# Side-chain replacements in a minibinder against an RlpA family protein

A tryptophan on a helix of the target stands out at this site, lying against side chains from all three helices of the starting 88-residue minibinder. The target is a septal ring lytic transglycosylase RlpA family protein from Nibrella, possibly a single domain of it. None of these binders has been made or assayed, and all structures and outcomes are computed.

Target: MIFHNRLGKQSGTLSGRNLILGLCCMVYLAACNATTSSDTQKVLETQNGMATYYSKWFQGKETANGENFDNRDPTAAHRTYPLGTVVRVTNLEEGGKSVVVRINDRGPYGENWEEGTIIDLSQAAAKQLGMMKDGQVDVKVEVLTWGDNQRVDEPK

Starting binder: SKSREEREERRRRVYRRQMREGEDKKKEFEEKLKEGKKLSPEEIEFLREAIEDHRENVDIVDLLDEERKQLKDMLDELEELLEELENQ

Backbone model:
Amino acid sequence: MIFHNRLGKQSGTLSGRNLILGLCCMVYLAACNATTSSDTQKVLETQNGMATYYSKWFQGKETANGENFDNRDPTAAHRTYPLGTVVRVTNLEEGGKSVVVRINDRGPYGENWEEGTIIDLSQAAAKQLGMMKDGQVDVKVEVLTWGDNQRVDEPK
Amino acid sequence: SKSREEREERRRRVYRRQMREGEDKKKEFEEKLKEGKKLSPEEIEFLREAIEDHRENVDIVDLLDEERKQLKDMLDELEELLEELENQ
Repeated sequence: MIFHNRLGKQSGTLSGRNLILGLCCMVYLAACNATTSSDTQKVLETQNGMATYYSKWFQGKETANGENFDNRDPTAAHRTYPLGTVVRVTNLEEGGKSVVVRINDRGPYGENWEEGTIIDLSQAAAKQLGMMKDGQVDVKVEVLTWGDNQRVDEPK
Repeated sequence: SKSREEREERRRRVYRRQMREGEDKKKEFEEKLKEGKKLSPEEIEFLREAIEDHRENVDIVDLLDEERKQLKDMLDELEELLEELENQ
């Protein structure tokens, strides 16, 4: 009865046509700034392994840092990097590209990890890497900034 | 460039992952049906779009014809379950 929090949350997000337009503008400006920032940043650690990407089924599920997963955001899961860590992921296969993502979740676990997967990407990030046809690719993961493991719902 | 063996191993891993995820979702839909769960029109639309996106992905990903058929059959089952969820 009073449990329709979904509607309240979705209504806030459903001002989203305006939000989507704002995001497009911010993404264009951020791409310019990110290019400049990327040129000056040092790599703190490098790890090689494979990447996969989240299925669409995960949309809206809570991630390890308390966010709701959104396949449109440049985010990823990693087993050990502190939440909030920013990494550059580079597709090491022919025609490889790179993307910068923020670690907001834990994983991979189970068979994916056992088979060598070290990072699960949002689909937006996977599309930027050009990996949708391959489904799984060898990547280089470069830490640009260490996170602090802060959950979004816990004050410091 | 990857060796033939490495490409086949990657293909098998992708296939297994997609089958696992689909089977897990099928169990989730079956549980919702058993519980009489009512989904909003927005939830149904999201799930329908997700099935369509997976179907397009199955056509794109490098798979054997048999593997592609098995994934498509599983997505057909998910569509049938989603129709039942929509109609309850």

The tryptophan is target W57. Elsewhere, arginines on binder helix 1 pair with target E93, E111 and E115, and the end of helix 2 meets target M132 and K133. Each trial modifies the best design so far, called the parent.

## 1. K2L/E21F

Binder K2 forms salt bridges with target E93 and D138, while binder E21 grazes target S55 and W57. Versus the parent, K2L/E21F is predicted to bind far worse and is discarded.

L2 still touches target E93 but cannot form salt bridges. F21 lies against target W57, yet the binder shifts, and its H54 and N57 lose their contacts. Either the lost charge pairing or the bulky new ring could be responsible.

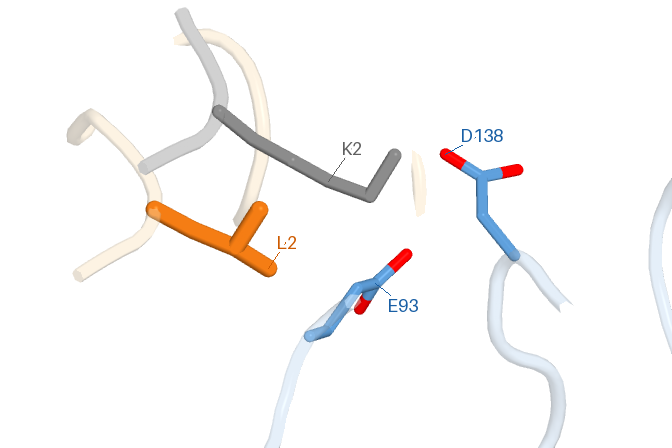
K2L near target E93 and D138, with the old side chain gray, the new one orange and target residues blue. In every panel, a dashed line is a polar contact in that particular model; a bond that most other predictions lack is treated as absent in the text.

## 2. E21R/I51T

Binder E21 lightly contacts target S55 and W57, and binder I51 rests against W57. The variant's predicted affinity falls sharply, so the parent stays.

No reliable bound arrangement emerges. Threonine puts a hydroxyl where a hydrocarbon met the indole ring, and arginine reverses a charge nearby. Both are plausible penalties.

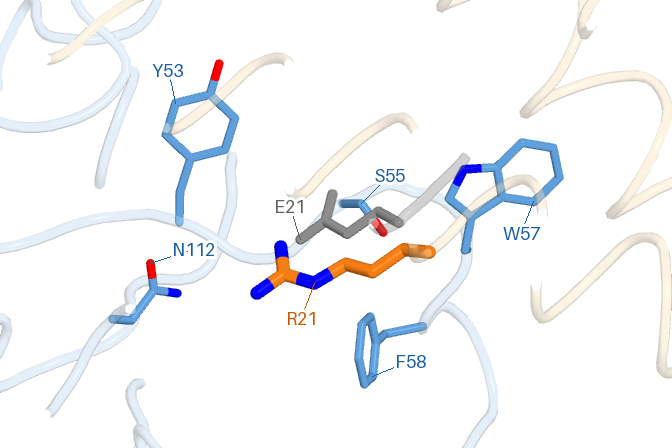
E21R with target Y53, S55, W57, F58 and N112.

## 3. K2E/R13Q

Binder K2 pairs with target E93 and D138. Binder R13 lies along target M50 and E115 and hydrogen-bonds to Q136. Modelled binding by K2E/R13Q trails that of the parent by a wide margin, and the pair is dropped.

The binder's placement becomes uncertain. Glutamate at position 2 would probably repel its former partners, while glutamine lacks arginine's reach and charge.

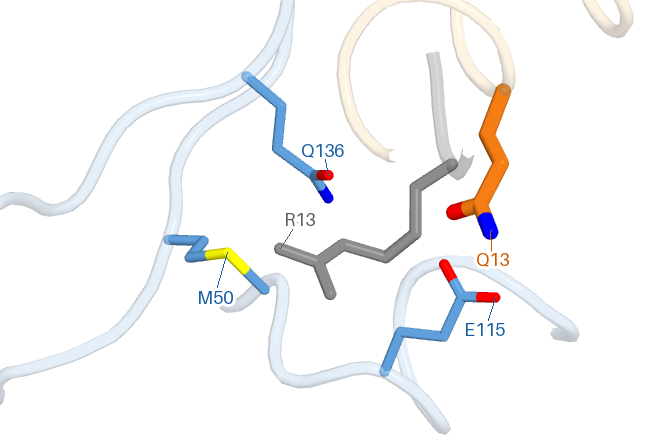
R13Q with target M50, E115 and Q136.

## 4. R10E/I51V

Binder R10 forms a salt bridge with target E93 and lies against Q136, hydrogen-bonding to its backbone. Binder I51 contacts target W57. Versus the parent, R10E/I51V is expected to bind much worse and is not kept.

Again there is no dependable model of the complex. A negative charge facing target E93 is a likely liability, although valine's smaller surface may also matter.

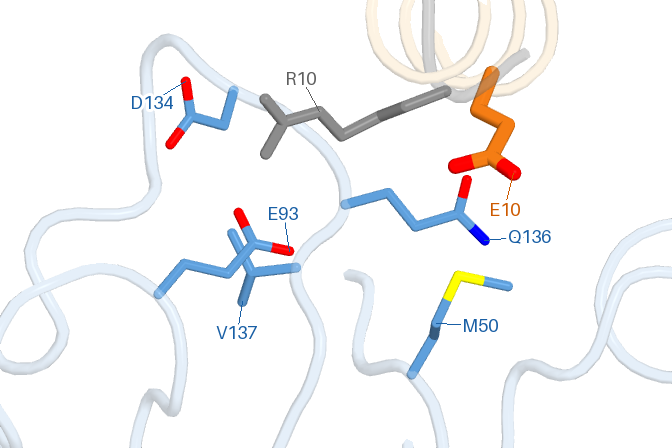
R10E with target M50, E93, D134, Q136 and V137.

## 5. E35N

Binder E35, on helix 1, has no consistent contact with the target. The variant's computed affinity increases, and it becomes the parent.

N35 makes no lasting contact either, though binder R17 now rests against target T52. The contacts do not explain how this distant replacement helps.

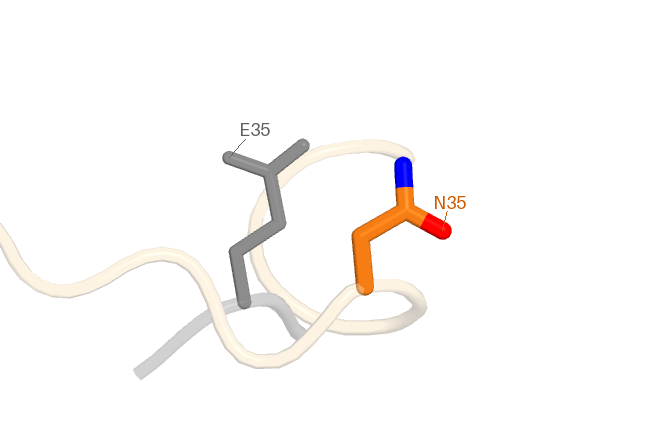
E35N, with no target residue close enough to be drawn.

## 6. R10I/E21Q

In this parent, binder R10 pairs with target E93 and D134 and bonds to the Q136 backbone. Binder E21 brushes target S55. Predicted binding by R10I/E21Q falls short of the parent's, and neither replacement is retained.

I10 only skims target D134 and Q136, while Q21 hydrogen-bonds to target S55 and touches F58. The binder shifts: its R11 engages target K133 and D134, but R13, R16 and R17 lose contacts with target M50, E115 and T52, respectively. The new interactions apparently fail to offset these losses along helix 1.

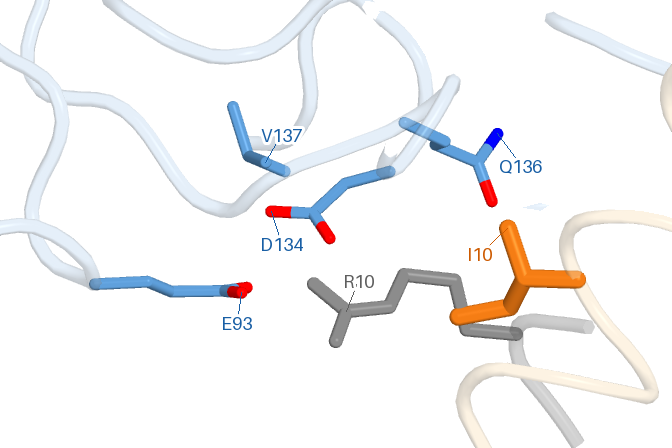
R10I with target E93, D134, Q136 and V137.

## 7. H54N/N57I

Binder H54 lies against target S55, K56 and W57, hydrogen-bonding to W57 and the K56 backbone. Binder N57 grazes target M132. Versus the parent, H54N/N57I is predicted to bind far worse and is set aside.

The complex has no trustworthy predicted arrangement. Both changes alter the face of helix 2 beside the tryptophan, and this trial cannot separate their effects.

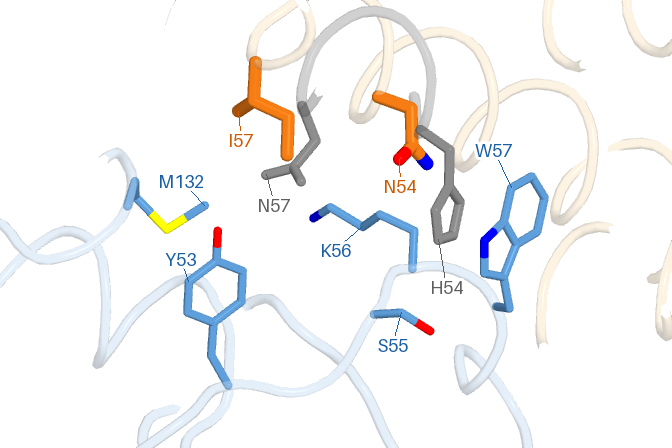
H54N/N57I with target Y53, S55, K56, W57 and M132.

## 8. L47N/E49D

Binder L47 rests against target W57, and binder E49 has no persistent partner. The variant's predicted affinity rises, making it the new parent.

N47 and D49 only lightly touch target W57 and K56, respectively. Binder F46 now reaches W57, and binder D53 hydrogen-bonds to target Q123, while binder H54 loses some contacts. Binder K25 no longer sits close to the similarly charged target K61. The shorter or more polar side chains may let helix 2 settle more favorably.

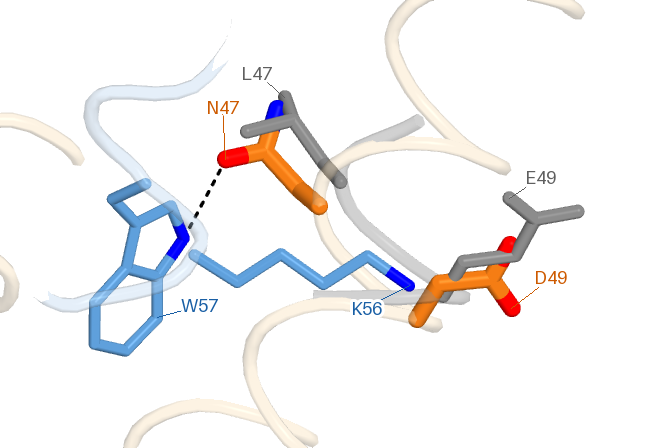
L47N/E49D with target K56 and W57.

## 9. I60Y

Binder I60 contacts target M132. Modelled binding by I60Y resembles that of the parent, which is retained.

Y60 covers target M132 and K133. Binder R17 gains a hydrogen bond to target N112, while binder D53 loses its bond to target Q123. There seems to be room for a ring here, but no net reward.

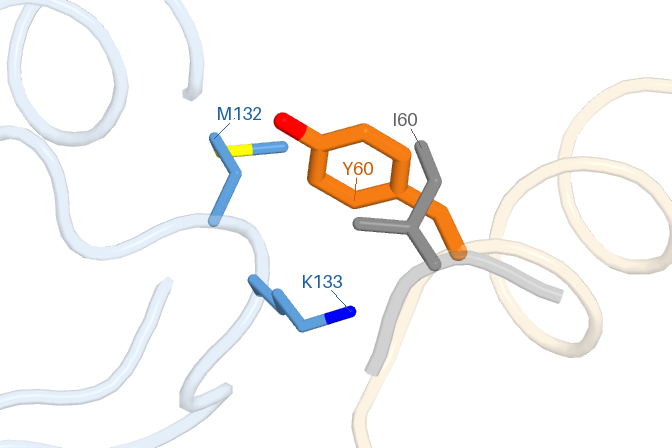
I60Y with target M132 and K133.

## 10. R16K/R20E

Binder R16 pairs with target E115. Binder R20 pairs with target E111 and hydrogen-bonds to N112. Versus the parent, R16K/R20E is expected to bind about equally well and is not adopted.

E20 sits near the negative charge of target E111, but K16 now forms a salt bridge with that residue. This exchange of partners may cushion the charge reversal.

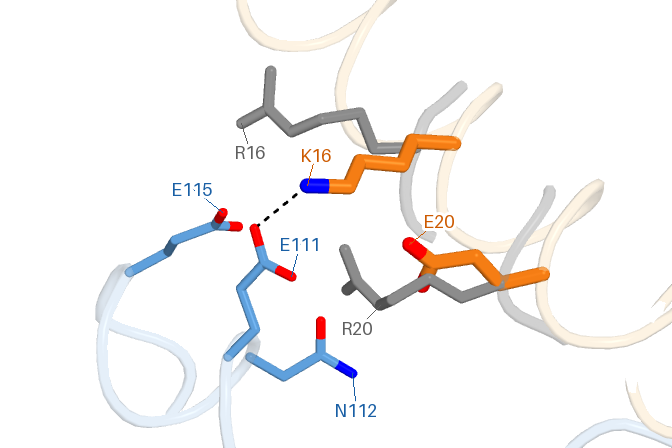
R16K/R20E with target E111, N112 and E115.

## 11. R10Q/D49E

Binder R10 engages target E93, D134 and Q136, and binder D49 brushes target K56. The variant's computed affinity is maintained, and the parent stays.

Q10 loses the salt bridges but keeps the hydrogen bond to the target Q136 backbone. E49 still brushes target K56. Since isoleucine and glutamate side chains cannot donate that bond, it may matter more than positive charge at position 10, though each was tested with another replacement.

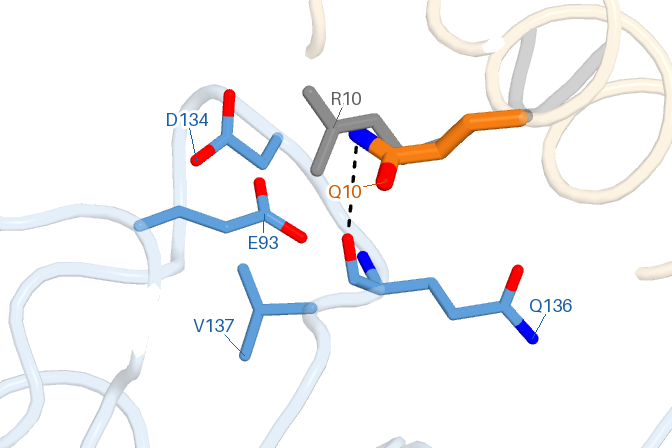
R10Q with target E93, D134, Q136 and V137.

## 12. A50L/N57I

Binder A50 sits against target K56 and W57, while binder N57 grazes target Y53 and M132. Predicted binding by A50L/N57I lags far behind the parent's, and the pair is discarded.

L50 keeps the same partners, and I57 makes only glancing contacts. Binder L75 reaches target W57, but binder F46 loses it, and the bond from binder D53 to target Q123 disappears. Leucine may crowd the tryptophan. However, N57I also features in the steep decline of trial 7, so it is suspect too.

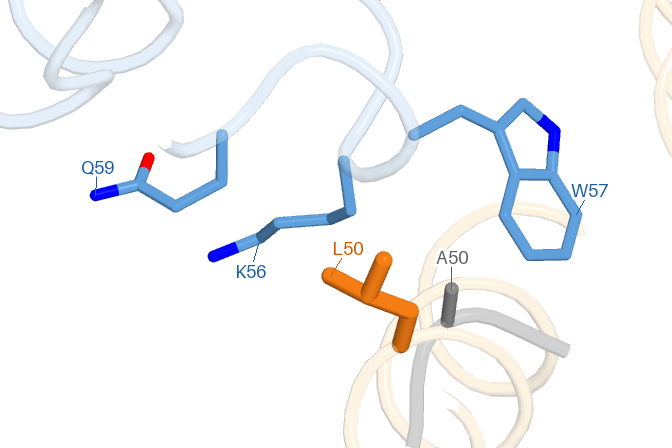
A50L with target K56, W57 and Q59.

## 13. R17G/G22Y

Binder R17 lies against target T52, and binder G22 makes no steady contact. Versus the parent, R17G/G22Y is predicted to bind better and is carried forward.

Y22 rests against target W57, while G17 just reaches target I2. The binder shifts, its H54 gaining a hydrogen bond to target S55 and its D53 losing one to target Q123. Added aromatic contact with the tryptophan is a plausible cause, though removing the arginine may help permit the shift.

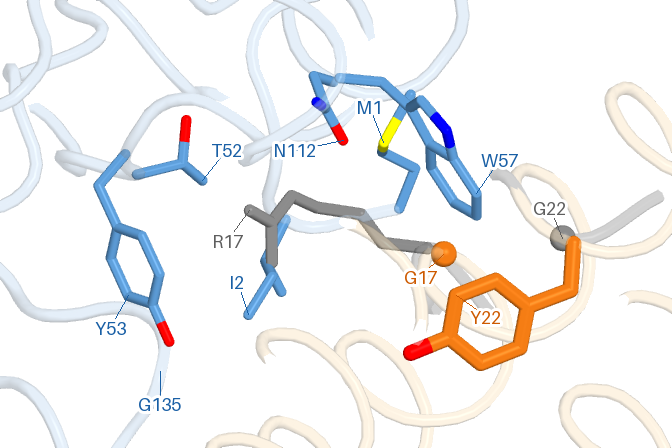
R17G/G22Y with target M1, I2, T52, Y53, W57, N112 and G135.

## 14. F46Q/H54A

Binder F46 contacts target W57 and Q59. Binder H54 touches target W57 and hydrogen-bonds to S55. The variant's expected affinity is essentially unchanged, so the parent stands.

Q46 bonds to the target Q59 backbone, and A54 has no stable contact. Binder E21 gains contact with target I2, and binder D53 regains target Q123, perhaps compensating. H54 thus appears dispensable in this setting, which adds to the suspicion of N57I in trial 7.

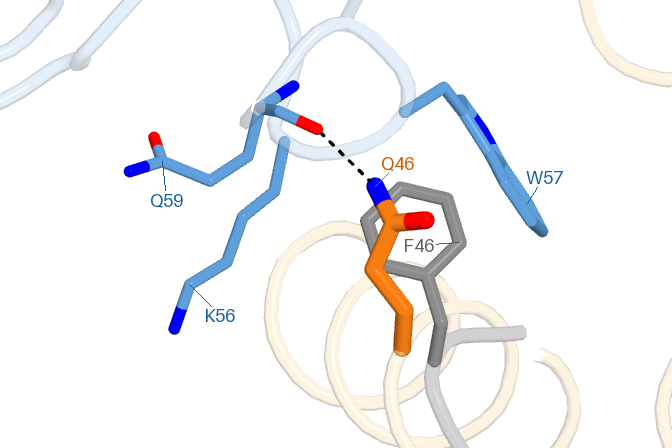
F46Q with target K56, W57 and Q59.

## 15. Q18L/I60R

Binder Q18 skims target M1 and I2, and binder I60 lies against target M132 and K133. Modelled binding by Q18L/I60R is comparable to the parent's, and the pair is not kept.

L18 finds no regular partner, while R60 retains contact with target M132. Isoleucine, tyrosine and arginine all offer hydrocarbon surface to this methionine, which may explain the tolerance.

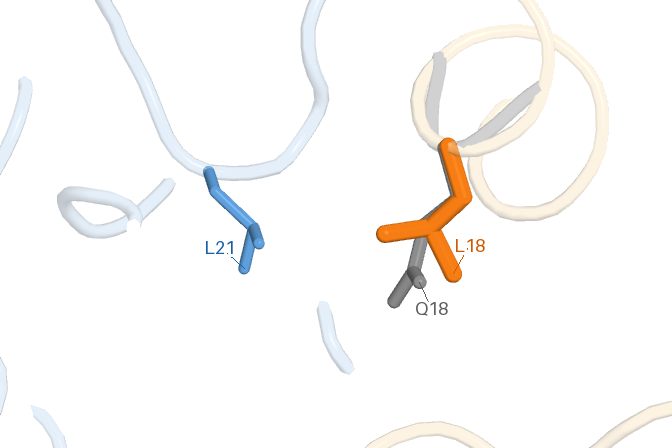
Q18L with target L21, the old binder overlaid on the new pose.

## Final design

The best design, from trial 13, carries R17G/G22Y/E35N/L47N/E49D. It is predicted to bind far better than the starting binder, with a confidently modelled interface.

Final binder: SKSREEREERRRRVYRGQMREYEDKKKEFEEKLKNGKKLSPEEIEFNRDAIEDHRENVDIVDLLDEERKQLKDMLDELEELLEELENQ

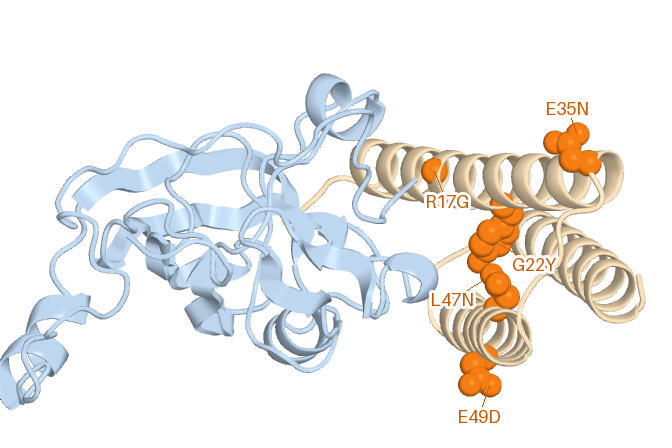
The final complex, with the target pale blue, the binder pale orange and side chains that differ from the start as orange spheres.

## What the target wants

The predictions favor enclosing target W57. Binder Y22, F46, A50, I51 and L78 supply aromatic or aliphatic surface, joined by E21, K25 and H54, while N47 adds a hydrogen bond. Alongside, binder D53 pairs with target K56, and binder D62 bonds to target K133 through the backbone.

The target's acidic residues suit positive or hydrogen-bond-donating partners: binder K2 at E93 and D138, R10 at E93, D134 and the Q136 backbone, and R13 near E115 and Q136. Glutamine appears adequate at position 10. Binder positions 16 and 20, facing target E115 and E111, tolerate a joint change that keeps a positive charge, and positions 46, 54 and 60 also allow some variety.

The predictions argue against glutamate at binder positions 2 and 10, smaller side chains at 51, leucine at 50, isoleucine at 57, and the tested replacements of K2, R13 and E21. All of these were tried in pairs, so their individual costs remain uncertain.